# A nanobody against a Sphingomonas PqqD family protein

The target is a PqqD family protein from Sphingomonas sp., or possibly one domain of it. Its site combines a largely hydrophobic helical face with neighbouring strands and loops.

Target sequence: MPLLGRPGTTREGRNRMLALSSRVVRAHEPLSTEVHGETIMMDSQLGRYVNLDGVATAIWRELAEPIDVATLCDRLQARYAGDSETIRRDVLAFAAQLIENGLVRELD

Starting nanobody: QVQLVESGGGLVQPGGSLRLSCAASGIPLVFVRHGWYRQAPGKQRELVARSGLLEEPAYADSVKGRFTISRDNDKSTVYLQMNSLKPEDTAVYYCNIHQLIYFEPPGPDSWGQGTQVTVSS

Modelled complex:
């Protein structure tokens, strides 16, 4: 059974790979505040204040409810310049890192 | 710990080209906004170029059309291609990364030690 925040070497013994069809959501709801489009949160699992810049905040907002990565990319593409392939690749990589850091979890 | 090492500076004649490299370790480039700054003697450090997640590259007006920022995620390296160099481009060039998600300390910014670019006839 994967650990919250470190799902890596589950029963499969390999690194987790997100796909556009993967569903993701915040792993928990930390105490947080937004100031000028950036986020400061106290994450009890990390035991530290976590700061998110504007782009990271925009992604974090979309993760309040379960969402598949393809839909997340579509919403971000409506707001940000960039081609679809670059956005998909970068958002997949970014979401995977959020999971590795315990901020986001993948749903079955 | 994030570490940045610049290379590729040097002496070049006006109209020449240089390519600066910045090797980054300790963080995936997808997690950062990356950029190049420069500082001439007696002047403040100024932004030359920057880019990052979900961002189009942005350039200082003085370098638009001549400089191109790029990156290679697999090599964890950021580049600055500098064409049509002018004497006023003479400066120390610094690589910067700015973490999109960060803790304090140490804060979001990391800087290289700089590489000298000199454009002189």
């Amino acid at each position: 059974m994967p650990l919250l925040g470190r799902p890596g070497t589950t029963r499969e013994g390999r690194n987790r790979m997100l796909a556009l069809s993967s569903r993701v959501v915040r792993a928990h709801e930390p105490l947080s505040t937004e100031v000028h489009g950036e986020t400061i949160m106290m994450d009890s699992q990390l035991g530290r204040y976590v700061n998110l810049d504007g782009v990271a905040t925009a992604i974090w907002r979309e993760l309040a409810e379960p969402i598949d990565v393809a839909t997340l990319c579509d919403r971000l593409q409506a707001r940000y310049a960039g081609d679809s392939e670059t956005i998909r690749r970068d958002v997949l990589a970014f979401a995977a890192q959020l999971i590795e850091n315990g901020l986001v979890r993948e749903l079955d | 710990q994030v570490q940045l090492v610049e290379s590729g500076g040097g002496l070049v004649q006006p109209g020449g080209s240089l390519r600066l490299s910045c090797a980054a370790s300790g963080i995936p480039l997808v997690f950062v906004r990356h950029g190049w700054y420069r500082q001439a003697p007696g002047k403040q450090r100024e932004l030359v170029a920057r880019s990052g997640l979900l961002e189009e590259p942005a350039y200082a007006d003085s370098v638009k059309g001549r400089f191109t920022i790029s990156r290679d995620n697999d090599k964890s390296t950021v580049y600055l291609q500098m064409n049509s160099l002018k004497p006023e481009d003479t400066a120390v060039y610094y690589c910067n990364i700015h973490q999109l998600i960060y803790f304090e300390p140490p804060g979001p910014d990391s800087w290289g030690q700089g590489t000298q670019v000199t454009v002189s006839s």

Numbering runs sequentially along each chain, not by an antibody scheme. All structures and binding effects here are computed rather than measured.

Initially, the binder's CDR1 lies against target A93, F94 and Q97, while CDR2 reaches a pocket lined by target V55, L76, Y80 and I87. CDR3 follows the target's strand edge, making backbone hydrogen bonds with N51 and D53. Every step replaces several binder residues in the best design so far and is compared with that design.

## The helical face and the start of CDR3

The first step changes F to W at position 31, E to S at 55 and L to R at 100. Predicted binding is much weaker. Binder R100 gains a salt bridge with target D53, but both it and W31 lose target F94. The charge pair probably cannot repay the lost hydrophobic packing.

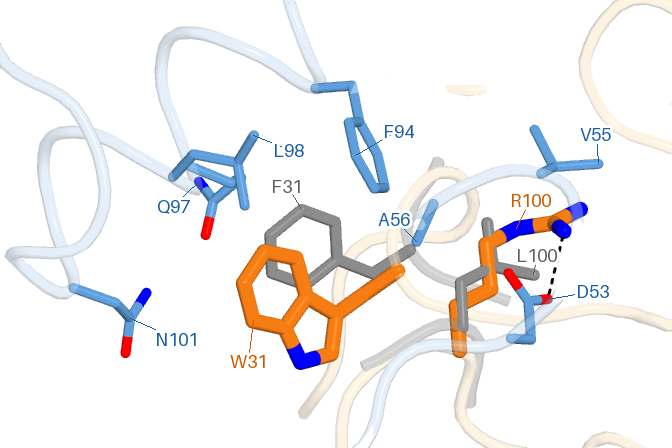
L to R at 100 and F to W at 31 near target D53, F94 and Q97, with old side chains gray, new ones orange and target residues blue. Dashes in these pictures mark polar contacts in a single prediction; a bond that most other predictions lack is treated as absent in the text.

Next come F to V at position 31, L to F at 53 and Y to T at 102. The set is predicted to be helpful and is carried forward. Binder F53 keeps the leucine's contacts and adds target I59, plausibly filling the helical face better. Binder V31 trades target F94 for A93, and T102 keeps the backbone-to-backbone bond with target N51. Target D53 loses its salt bridge with binder R33 but gains a hydrogen bond from H98.

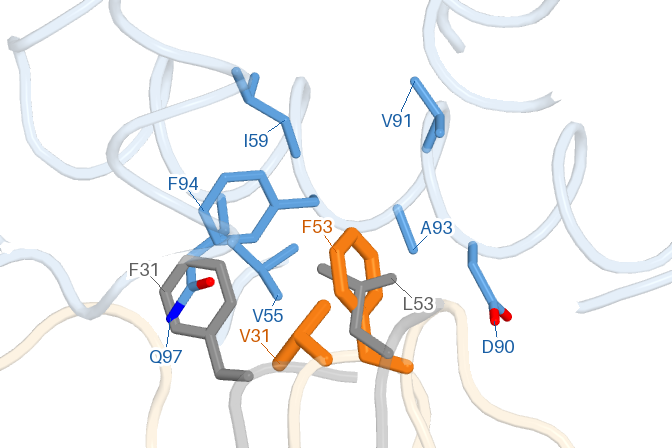
L to F at 53 and F to V at 31, with target V55, I59, A93 and F94.

With G to Q at position 52, L to F at 100 and F to L at 103, the design scores far below the best so far. Binder F100 loses the backbone bond to target D53 and the contact with V55. Binder L103 holds target R48 but lets go of V50 and N101, and Q52 finds no lasting partner. CDR3 appears less well seated.

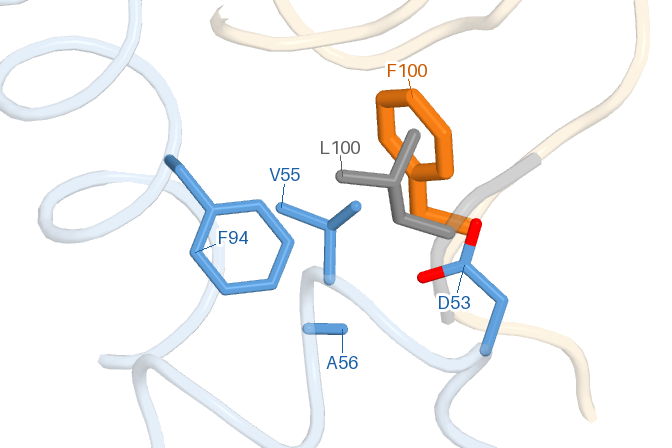
L to F at 100, with target D53, V55 and F94.

## CDR2 and the pocket

This step combines V to M at position 31, L to F at 54, E to M at 56 and L to F at 100. It is predicted to be very harmful. Binder F100 keeps its predecessor's contacts this time. Binder F54 spreads onto target V55, I59 and V91, while its neighbour F53 loses V55 and I59, suggesting that the adjacent rings compete for space.

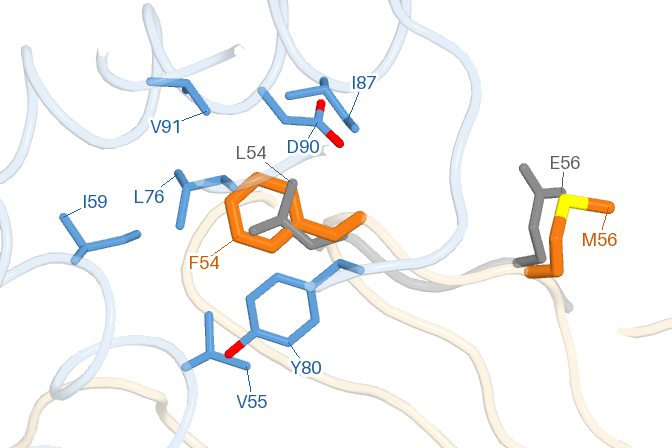
L to F at 54 and E to M at 56, with target V55, I59, Y80 and V91.

Changing G to S at position 52, F to I at 53, L to F at 54 and H to N at 98 gives weaker predicted binding. Binder F54 again packs widely but lacks the backbone bond to target D90. The smaller I53 misses target I59, and N98 loses the histidine's hold on target D53. These losses may outweigh a fuller pocket.

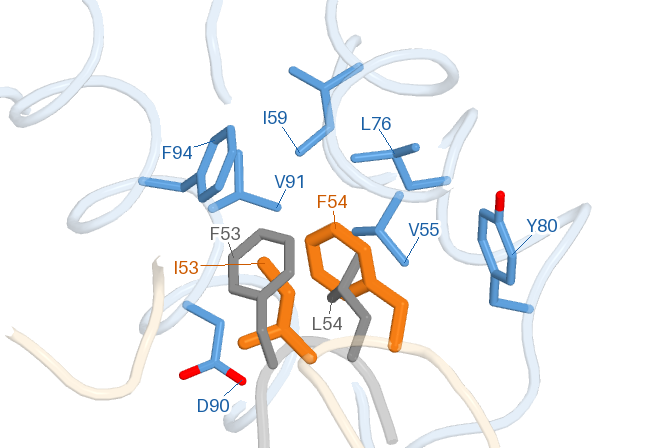
L to F at 54 and F to I at 53, with target V55, I59, L76 and F94.

## The strand edge and its surroundings

Here the replacements are V to L at position 30, Q to F at 99, L to R at 100 and T to H at 102. The result scores far below the best so far. No reliable binding arrangement emerges, so contacts cannot explain it. Previously, binder L100 packed on target V55 and F94, a greasy setting that may not suit arginine.

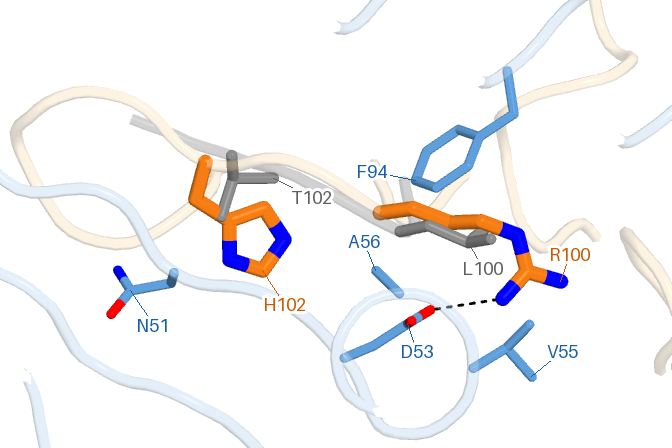
L to R at 100 and T to H at 102, with target N51, D53 and F94.

The next set is P to I at position 28, F to Y at 53, L to V at 54 and T to P at 102. Predicted binding is far weaker, and the placement is again too uncertain to read. Proline has no amide hydrogen, so it could disrupt binder 102's backbone pairing with target N51, though that is conjecture.

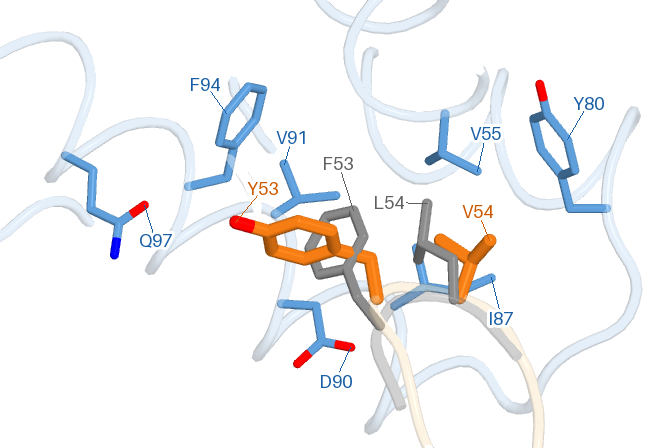
F to Y at 53 and L to V at 54, with target V55, Y80, I87 and F94.

Together, E to P at position 56, H to R at 98, I to L at 101 and E to L at 104 are predicted to be harmful. Binder L101 still packs on target V50 and L52, and L104 adds a backbone bond with target Y49. However, R98 loses target D53 and binder L100 slips off V55, which may matter more than the extended strand pairing.

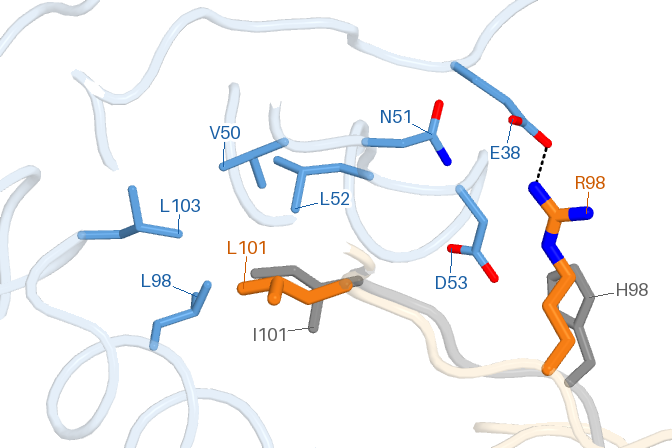
I to L at 101 and H to R at 98, with target V50, L52 and D53.

With P to N at position 28, P to T at 57, I to M at 101 and P to R at 108, the design scores above the best so far and takes its place. Flexible binder M101 keeps target V50 and L52 while reaching F94, Q97 and L98, bridging strand and helix. Binder R108, where proline had no steady contact, forms a salt bridge with target E38 and packs on D53. Both are plausible contributors, while N28 and T57 make no lasting contact.

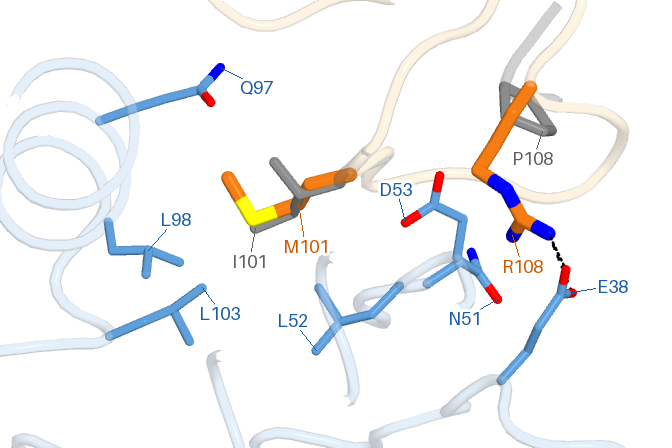
I to M at 101 and P to R at 108, with target E38, L52, D53 and L98.

The following step changes R to N at position 33, E to G at 56, H to R at 98 and M to L at 101. Predicted binding is much weaker. Branched binder L101 gives up target V50, F94 and L98, and G56 leaves target A81. Binder R98 pairs with target E38 instead of D53, which apparently does not compensate.

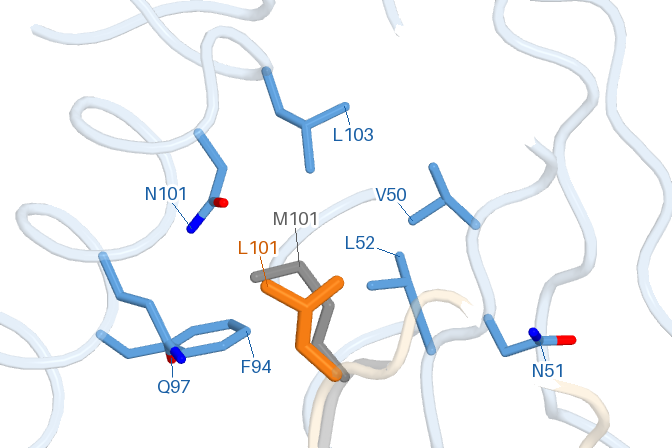
M to L at 101, with target V50, L52, F94 and Q97.

## The rim and the helical contacts

Replacing R with D at position 33, E with S at 55 and P with D at 105 is predicted to be harmful. These positions hardly touch the target before or after, so their contacts explain little. Binder L100 does lose target V55, and added negative charge may be unwelcome near a site carrying D53 and D90.

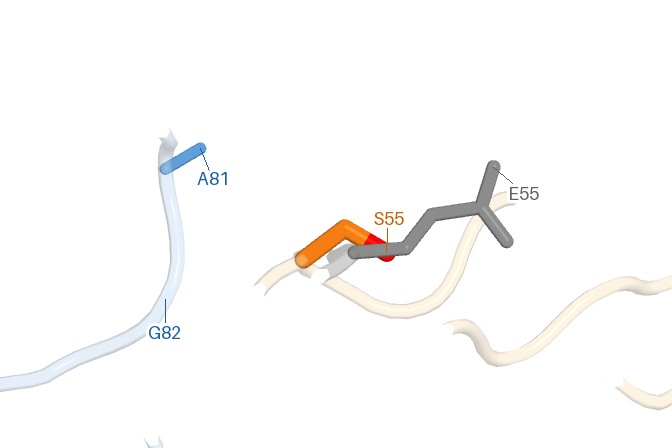
E to S at 55, with target A81 and G82.

After R to Y at position 33, L to G at 54 and P to F at 105, the design scores far below the best so far. The new rings only graze the target. Binder L54 had packed on target V55, L76, Y80 and I87, and glycine has no side chain to do so. Binder F53 also shifts from target F94 to V91. The emptied pocket is the likeliest cause.

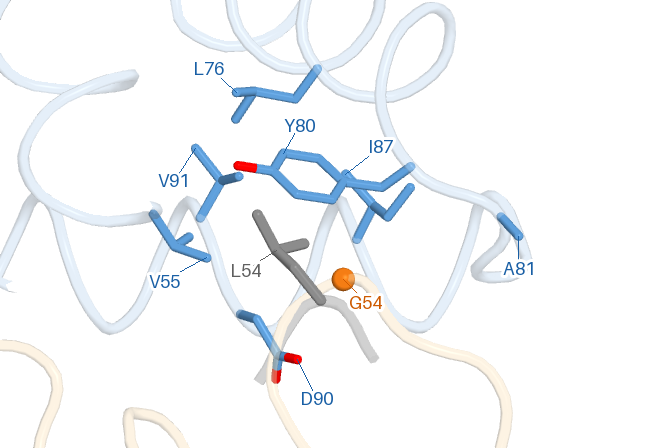
L to G at 54, with target V55, L76, Y80 and I87.

Next are V to T at positions 30 and 31, E to G at 56 and M to L at 101. Predicted binding is weaker. Binder T31 keeps its packing and adds a hydrogen bond to target Q97, but T30 loses target A93. Binder L101 again misses target V50 and L98, supporting the idea that methionine's reach matters.

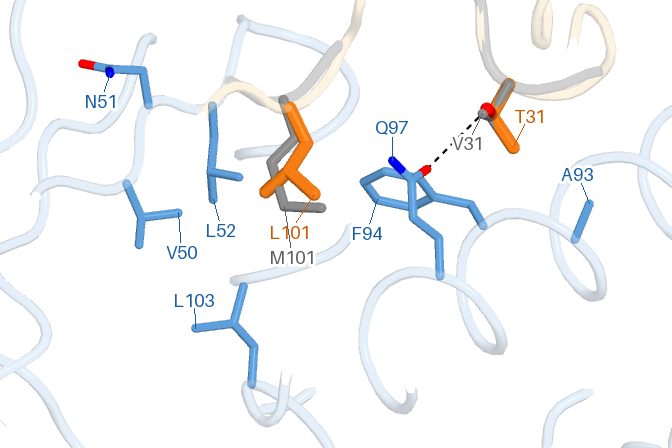
M to L at 101 and V to T at 31, with target V50, L52, A93 and Q97.

The combination of G to L at position 52, E to S at 55 and P to D at 105 is predicted to be harmful. All remain marginal to the interface. Elsewhere, binder F53 loses target I59, E56 loses A81 and L100 loses V55, so the effect may be indirect, through altered loop positions.

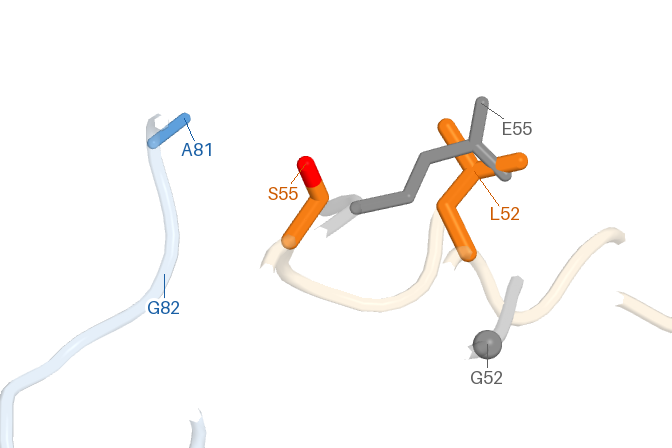
E to S at 55 and G to L at 52, with target A81 and G82.

Changing V to L at position 30, L to K at 54, F to T at 103 and R to D at 108 makes predicted binding far weaker. Binder K54 keeps the pocket contacts, but probably pays for putting a charge among hydrophobic groups. Binder T103 loses target V50 and N101, and D108 forfeits the salt bridge with target E38. Binder L30's added contact with target R89 seems small by comparison.

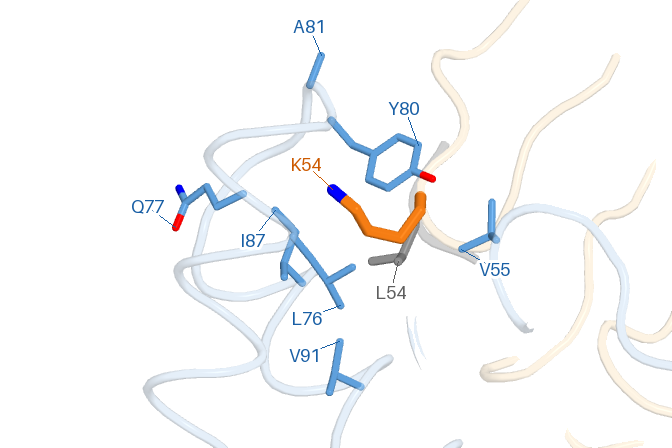
L to K at 54, with target V55, L76, Y80 and I87.

This step brings F to Y at position 53, L to A at 54, L to V at 100 and T to A at 102. It is predicted to be very harmful. Binder Y53 matches the phenylalanine's contacts, and the backbone bonds to target N51, D53 and D90 survive. Yet A54 no longer packs in the pocket and V100 trades target V55 for A56, suggesting that backbone bonds alone are insufficient.

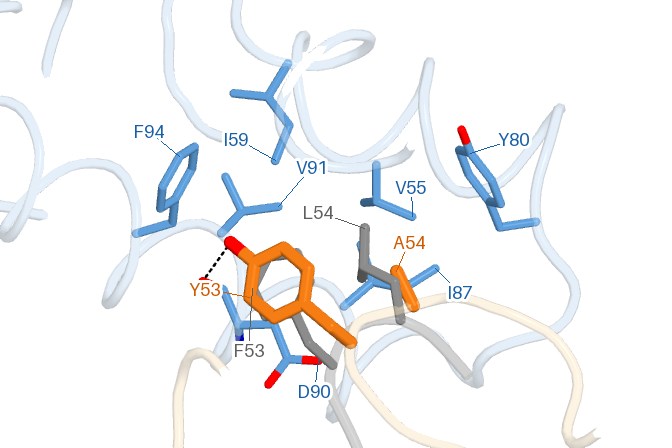
L to A at 54 and F to Y at 53, with target V55, I59, Y80 and I87.

## The whole interface

The best design overall comes from the ninth step and includes the second step's replacements. It scores far above the start, and its interface is predicted with confidence.

Final nanobody: QVQLVESGGGLVQPGGSLRLSCAASGINLVVVRHGWYRQAPGKQRELVARSGFLEETAYADSVKGRFTISRDNDKSTVYLQMNSLKPEDTAVYYCNIHQLMTFEPPGRDSWGQGTQVTVSS

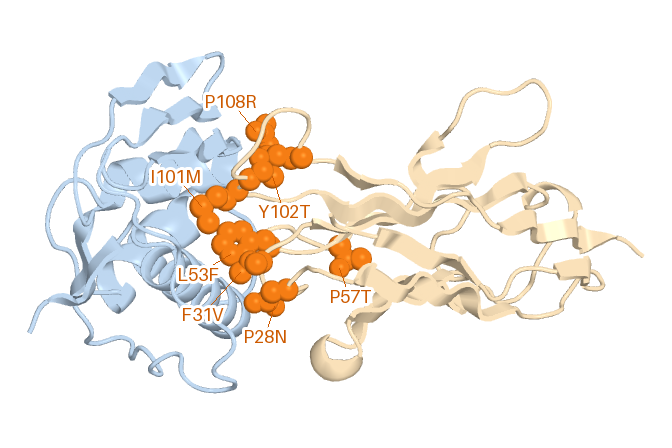
The final complex, with the target pale blue, the binder pale orange and side chains that differ from the start as orange spheres.

No replacement was tried alone, so individual preferences are inferences. On the helices, the predictions favor phenylalanine at binder 53 against target V55, I59 and F94, and leucine at 54 in the pocket by L76, Y80 and I87. Small hydrophobic side chains at binder 30 and 31 suit target A93.

In CDR3, they favor leucine at binder 100, methionine at 101 reaching from target V50 to L98, and phenylalanine at 103 against R48, V50 and N101. Backbone bonds to target N51 and D53 align this loop, while binder H98 and R108 complement the acidic D53 and E38.

The predictions argue against shrinking or charging binder 54, crowding it with a ring, putting arginine or phenylalanine at 100, or shortening 103. An extra salt bridge or hydrogen bond does not appear to make up for lost hydrophobic fit.